A tryptophan on a β-strand, set among loops bearing aliphatic, polar and charged side chains, marked the site examined on the target, a DUF2237 domain-containing protein. The binder was a 77-residue helical minibinder. All structures and outcomes described here were computed, and no affinity was measured.

Target sequence: MDRPLNVFGRPLGQCGTDPVTGFYRDGYCNTGPADGGSHTVAAVVSRKWLEFSASKGNDLRPILSEGCSWCLCVSRWKQSLDAYRRGELPKEGVPKVKLEATHQRALDVVSLEDLKGFALDDAGGRSAAQDPALGGPIR

Starting binder sequence: DQRRRDEREALRLVRELMRIHRGDRSIQAVLRAIGTSDTPDPRFVVDNLREILAEARSRSPAEIRDMLADLLGRIDQ

In silico complex, binder last:
């Protein structure tokens, strides 16, 4: 099976499986014609982002917590970037990005430089399944 | 218009499930999040909530919460 490409033109890396994420629920931020939201940004969410996104009609707090990896709609990630640039959201409110797991189609909406500005510095992100008190999307 | 009917039906189903599970704070939180979601596909929400409601009397609260959490994770990001 050919893997789709990330923002570097390399094979798309896995975002996370605990919880299982991705439009196709295979742990990859892959996309296709059926994916109207373009769930292409592989991110590690923060409590600040979860609160911000909830205020914008995207409340994932019941199933995600600080440090969870999730495939975000590129427009939702951009929403947080734009709010940060307007001074309405602190920098920690923009989710850190797993660049190797971010699908190249994210570049249709945001620039590689934008994504690099929030790149995850190390392997510090954790999945929700490593904390059994956190729910996942699949039971 | 069909979109608006689907949005109203989704809210009706959310309210019905909230009534059935009154007192369960976890289920209430997930249902509140589903009910306030800005989704482009309210028909998907309706179809899934109907399935969950049909299971409500035969499943444990924990099972219902897990089904609702799965739905929440599929309707927005």
């Amino acid at each position: 099976m050919d893997r789709p490409l990330n923002v570097f033109g390399r094979p798309l890396g896995q975002c996370g499986t605990d919880p299982v994420t991705g439009f196709y629920r295979d742990g990859y931020c892959n996309t296709g014609p059926a994916d109207g939201g373009s769930h292409t940004v592989a991110a590690v969410v923060s409590r600040k982002w979860l609160e911000f996104s909830a205020s914008k009609g995207n409340d994932l707090r019941p199933i995600l917590s600080e440090g969870c990896s999730w495939c975000l709609c590129v427009s939702r990630w951009k929403q947080s970037l734009d709010a940060y640039r307007r001074g309405e959201l602190p920098k920690e409110g923009v989710p850190k990005v797993k660049l190797e797991a971010t699908h190249q189609r994210a570049l249709d909406v945001v620039s590689l430089e934008d994504l690099k500005g929030f790149a995850l510095d190390d392997a510090g992100g954790r999945s929700a399944a490593q904390d059994p008190a956190l729910g996942g999307p699949i039971r | 218009d069909q979109r608006r009917r689907d949005e109203r039906e989704a809210l009706r189903l959310v309210r019905e499930l909230m009534r059935i599970h009154r007192g369960d704070r976890s289920i209430q939180a997930v249902l509140r999040a589903i009910g306030t979601s800005d989704t482009p596909d309210p028909r998907f929400v309706v179809d899934n909530l109907r399935e969950i409601l049909a299971e409500a009397r035969s499943r444990s609260p924990a099972e219902i919460r897990d089904m609702l959490a799965d739905l929440l994770g599929r309707i927005d990001q």

Asp38Glu lengthened a binder loop residue that lay against target Gly57, with a hydrogen bond joining their backbones. The swap was predicted to render the binder neither more nor less potent, and Asp38 stayed. Glu38 kept both interactions, plausibly because a backbone bond depends little on side-chain length.

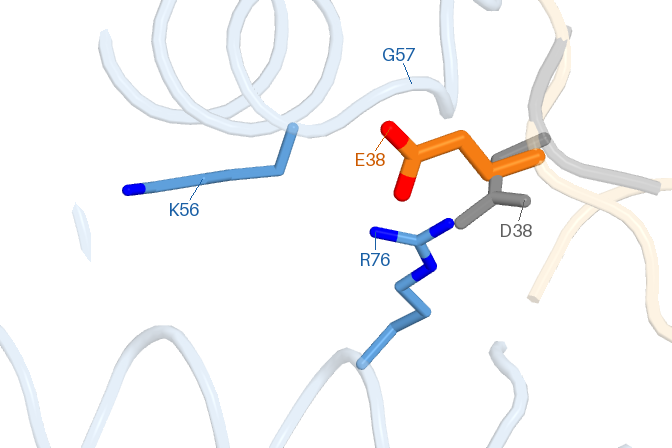
Asp38Glu near target Lys56, Gly57 and Arg76, with the old side chain gray, the new one orange and target residues blue. Here and below, any dashes link polar atoms that lie close in one sampled model; only those that persist from model to model count as bonds in the text.

Asp70Leu replaced an acid on the binder's fourth helix that had no stable contact with the target. The modelled variant gripped less firmly than the starting design and was dropped. It could not be placed reliably on the target, so contacts offered no explanation.

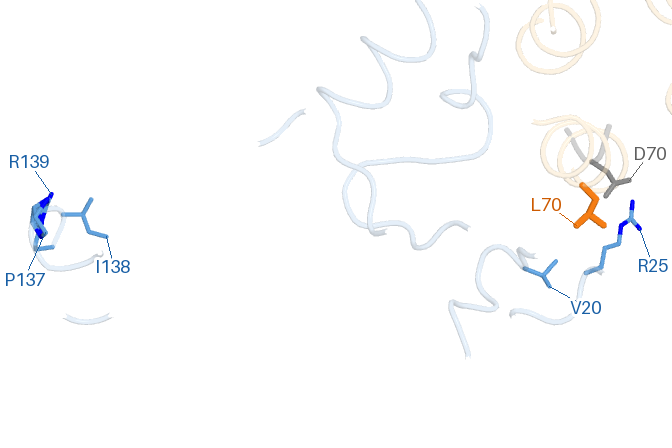
Asp70Leu with target Val20, Arg25, Pro137, Ile138 and Arg139.

Asp76Gly removed a side chain in the binder's C-terminal loop that rested on target Asn58 and formed a salt bridge with target Arg76. The swap made predicted binding stronger, giving the best design so far. Gly76 only grazed target Asn58 and Cys73, but binder Gln77 gained a backbone-to-backbone hydrogen bond with that cysteine. Glycine's flexibility may have let the tail settle against the target strand, outweighing the lost salt bridge.

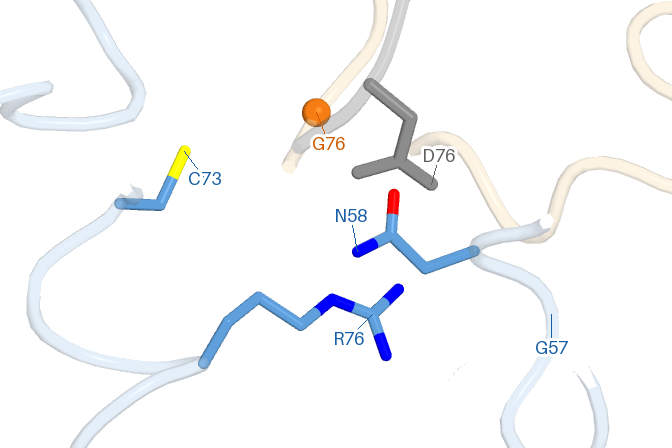
Asp76Gly with target Gly57, Asn58, Cys73 and Arg76.

On that background, Gly73Pro altered a fourth-helix residue that brushed target Arg25, Ile63 and Trp70. Affinity was estimated to be lower than that of the best design so far. Proline lay against target Ile63 and Trp70 and made a backbone hydrogen bond to target His39, while binder Arg74 stopped packing against target Arg25. The ring probably strained or shifted the helix end.

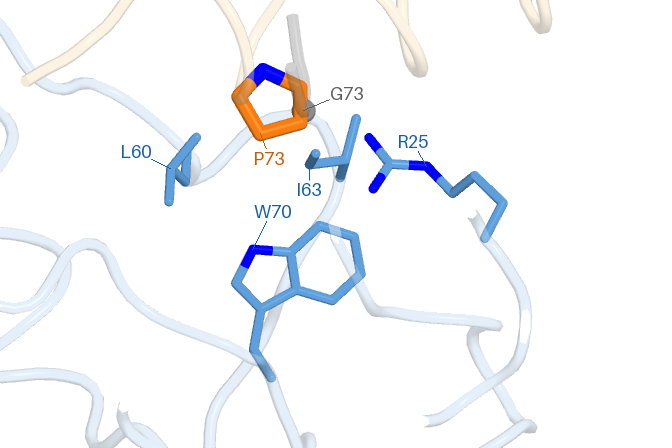
Gly73Pro with target Arg25, Leu60, Ile63 and Trp70.

Thr36Gln lengthened a second-helix residue that was only lightly in contact with target Gly57. In the prediction, it rendered the binder far less potent. No dependable bound arrangement emerged, leaving the cause unresolved.

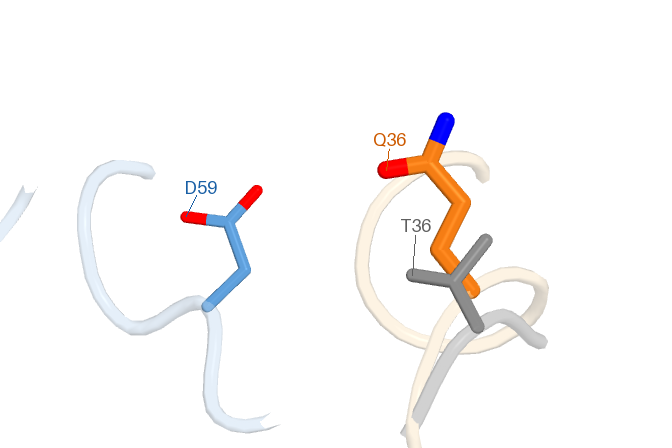
Thr36Gln beside target Asp59.

Gln77His changed the binder's terminal residue, which nestled against target Leu60, Trp70 and Cys73 and bonded to the cysteine's backbone. The resulting binder was expected to hold the target less firmly. Histidine merely skimmed target Asn58, Cys73, Ser75 and Arg76. Binder Asp70 reached target Arg25, but binder Ala33 and Asp38 lost their packing against target Asp59 and Gly57, respectively. A rigid ring apparently fitted less well than glutamine's flexible amide.

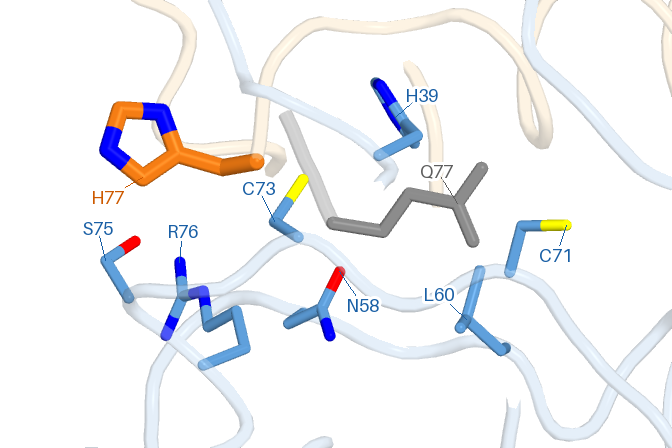
Gln77His with target His39, Asn58, Leu60, Cys73, Ser75 and Arg76.

Gly73Tyr placed an aromatic ring where glycine had sat loosely beside target Arg25, Ile63 and Trp70. It made computed binding weaker. Tyrosine leaned on target Gly22, His39 and Trp70 and hydrogen-bonded to the backbone of target Cys71, while binder Arg74 moved away from the similarly charged target Arg25. These apparent gains did not help, suggesting that a side chain here displaced the helix end.

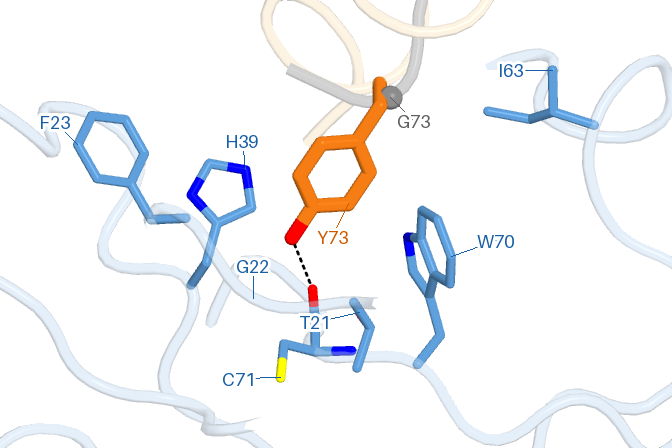
Gly73Tyr with target Gly22, His39, Ile63, Trp70 and Cys71.

Gln77Asp shortened and charged the terminal side chain, which had touched target Leu60, Trp70 and Cys73. The variant's estimated affinity fell below that of the best design so far. Aspartate still met target Cys73 and hydrogen-bonded to target Ser75 and, through its backbone, Asn58. It gave up the backbone pairing with the cysteine and the packing against the leucine and tryptophan, perhaps for lack of reach.

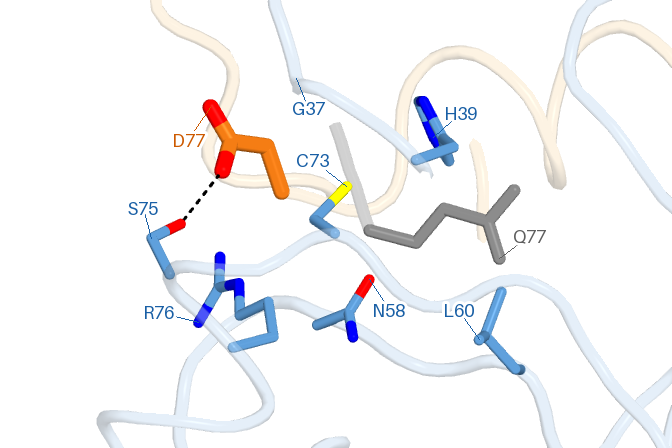
Gln77Asp with target His39, Asn58, Leu60, Cys73, Ser75 and Arg76.

With Asp76Gly still the only swap retained, Ala69Lys extended a fourth-helix residue that scarcely reached target Ile63. It was predicted to render the binder far more potent and was carried forward. Lysine now packed against that isoleucine. Its methylene chain probably covered the hydrophobic side chain while leaving the amine in water; no salt bridge appeared.

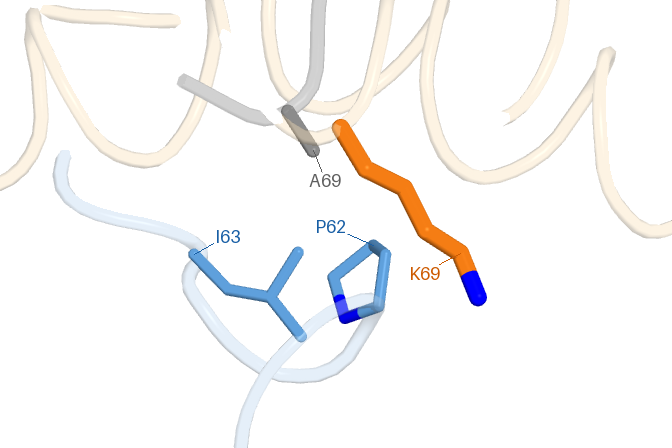
Ala69Lys with target Pro62 and Ile63.

Gln77Leu made the terminal side chain hydrophobic. In the updated design, glutamine lay against target Cys73 and Arg76 and formed hydrogen bonds with both and with target Asn58. The swap yielded a binder modelled to grip far less firmly. Leucine contacted target His39, Trp70, Leu72, Cys73 and Arg76, and its backbone bonded to target Asn58 and Arg76. Although binder Gly73 and Arg74 gained hydrogen bonds, the backbone pairing with target Cys73 vanished, and binder Leu72 left target Leu60. Broader nonpolar contact seemingly could not replace the geometry that glutamine supported.

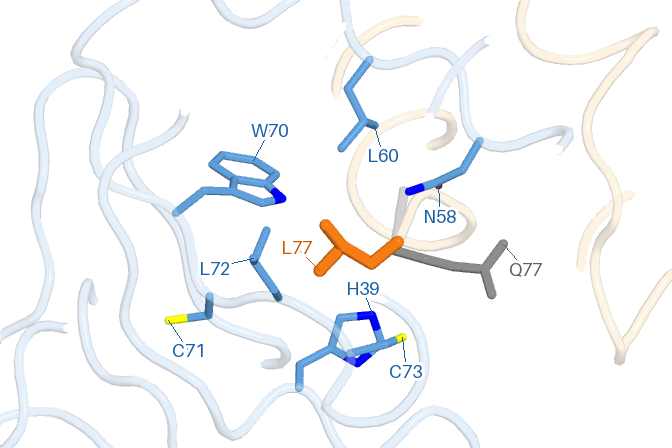
Gln77Leu with target His39, Asn58, Trp70, Leu72 and Cys73.

Ala33His enlarged a second-helix residue whose methyl group sat against target Asp59 and Pro62. Predicted binding became far weaker. The complex could not be modelled with confidence, although a space suited to a methyl group may simply have been too tight for a ring.

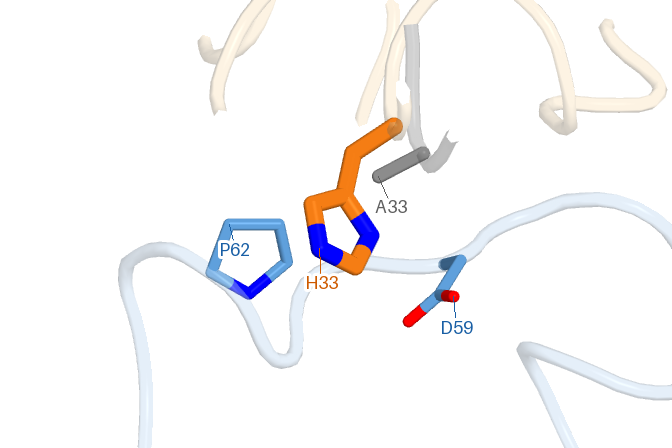
Ala33His with target Asp59 and Pro62.

Leu72Val trimmed the binder's fourth-helix leucine, which covered target Leu60, Pro62 and Ile63. Affinity was estimated to be lower than that of the best design so far. Valine retained target Leu60 and Ile63 but missed the proline, and target Arg25 traded its packing with binder Arg74 for a bond to the backbone of binder Gly73. The shorter, β-branched side chain probably could not span the hydrophobic patch, and it is also less suited to a helix.

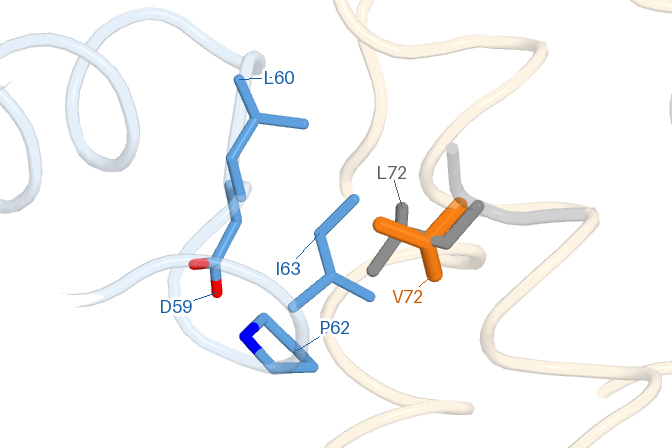
Leu72Val with target Asp59, Leu60, Pro62 and Ile63.

Thr36His introduced a ring where threonine just reached target Gly57. By computation, it left the binder far less potent. Histidine touched that glycine just as faintly, while binder Leu72 lost contact with target Leu60. The local contacts did not explain so large an effect, but together with the glutamine variant it suggested that larger residues here disturbed the binder's seating.

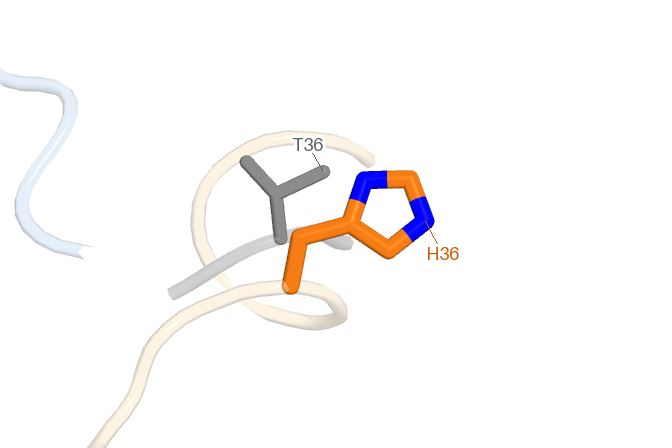
Thr36His, with no target residue near enough to be drawn.

Gly73Tyr was then tried in the design carrying Lys69, where glycine again made glancing contact with target Arg25, Ile63 and Trp70. This binder's predicted grip was far looser than that of the best design so far. Tyrosine pressed against all three and bonded to the backbone of target Val20, but binder Leu72 and Arg74 lost their packing against target Leu60 and Arg25, respectively. Once more, bulk appeared to gain contacts by dislodging its neighbours.

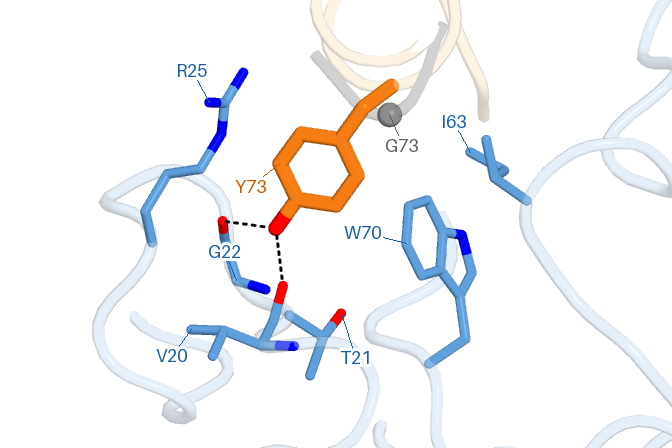
Gly73Tyr with target Val20, Arg25, Ile63 and Trp70.

Lys69Glu reversed the charge of the binder residue lying over target Ile63. The swap made modelled binding far weaker. Glutamate still touched the isoleucine, yet binder Gly76 lost its backbone bond to target His39, and binder Gln77 lost both its hydrogen bond and its packing with target Arg76. Contact with the isoleucine alone thus seemed insufficient, and lysine's positive charge or greater length probably mattered too.

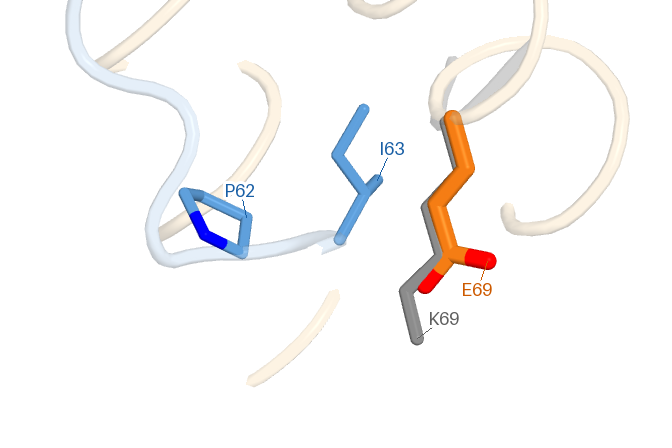
Lys69Glu with target Pro62 and Ile63.

Ser37Met lengthened a binder loop residue that grazed target Gly57. The variant's affinity was estimated to exceed that of the best design so far, and the swap was kept. Methionine settled against target Asn58, its flexible, nonpolar chain presumably reaching a surface that serine could not. Binder Gly73 also gained a backbone hydrogen bond to target Arg25.

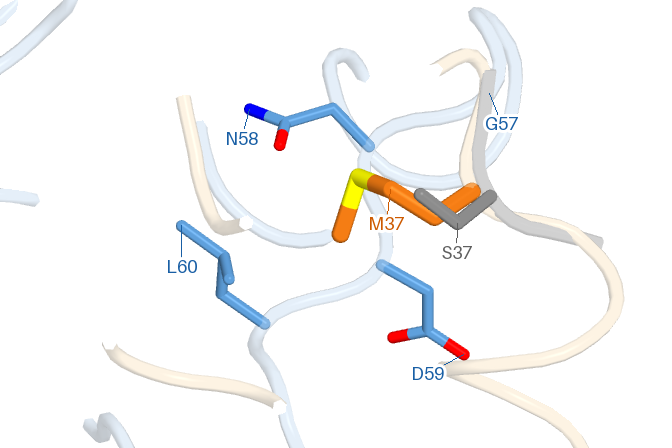
Ser37Met with target Gly57, Asn58, Asp59 and Leu60.

The best design overall was Ser37Met + Ala69Lys + Asp76Gly, which had a confidently modelled interface and was predicted to bind far better than the starting design.

Final binder sequence: DQRRRDEREALRLVRELMRIHRGDRSIQAVLRAIGTMDTPDPRFVVDNLREILAEARSRSPAEIRDMLKDLLGRIGQ

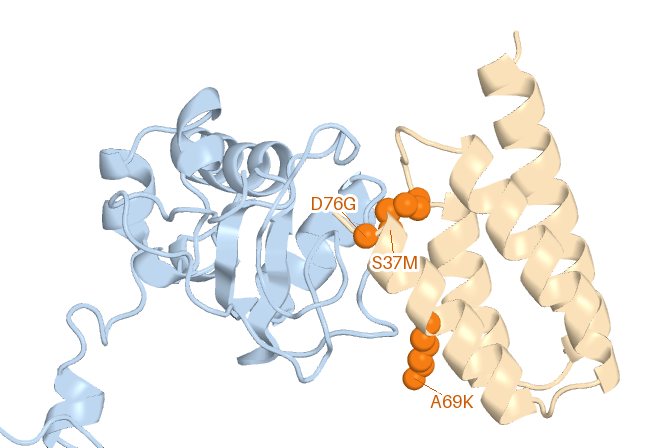
The final complex, with the target pale blue, the binder pale orange and side chains that differ from the start as orange spheres.

Taken together, the predictions favored a binder that covered the target's hydrophobic Leu60, Pro62 and Ile63 with well-matched side chains: a small alanine at binder position 33, a full-length leucine at 72 and a long, positive lysine at 69. Along the same target loop, they favored methionine at binder position 37 against target Asn58, while either aspartate or glutamate at 38 supplied the backbone bond to target Gly57. At the binder's C-terminus, they preferred glycines at 73 and 76, whose backbones bonded to target Arg25 and His39, and glutamine at 77, which paired with the backbone of target Cys73 and bonded to target Asn58 and Arg76. They disfavored larger residues at binder positions 33, 36 and 73, an acid at 69, leucine at 70, valine at 72, and histidine, aspartate or leucine at 77. Added contact was favored where it left this surrounding arrangement intact.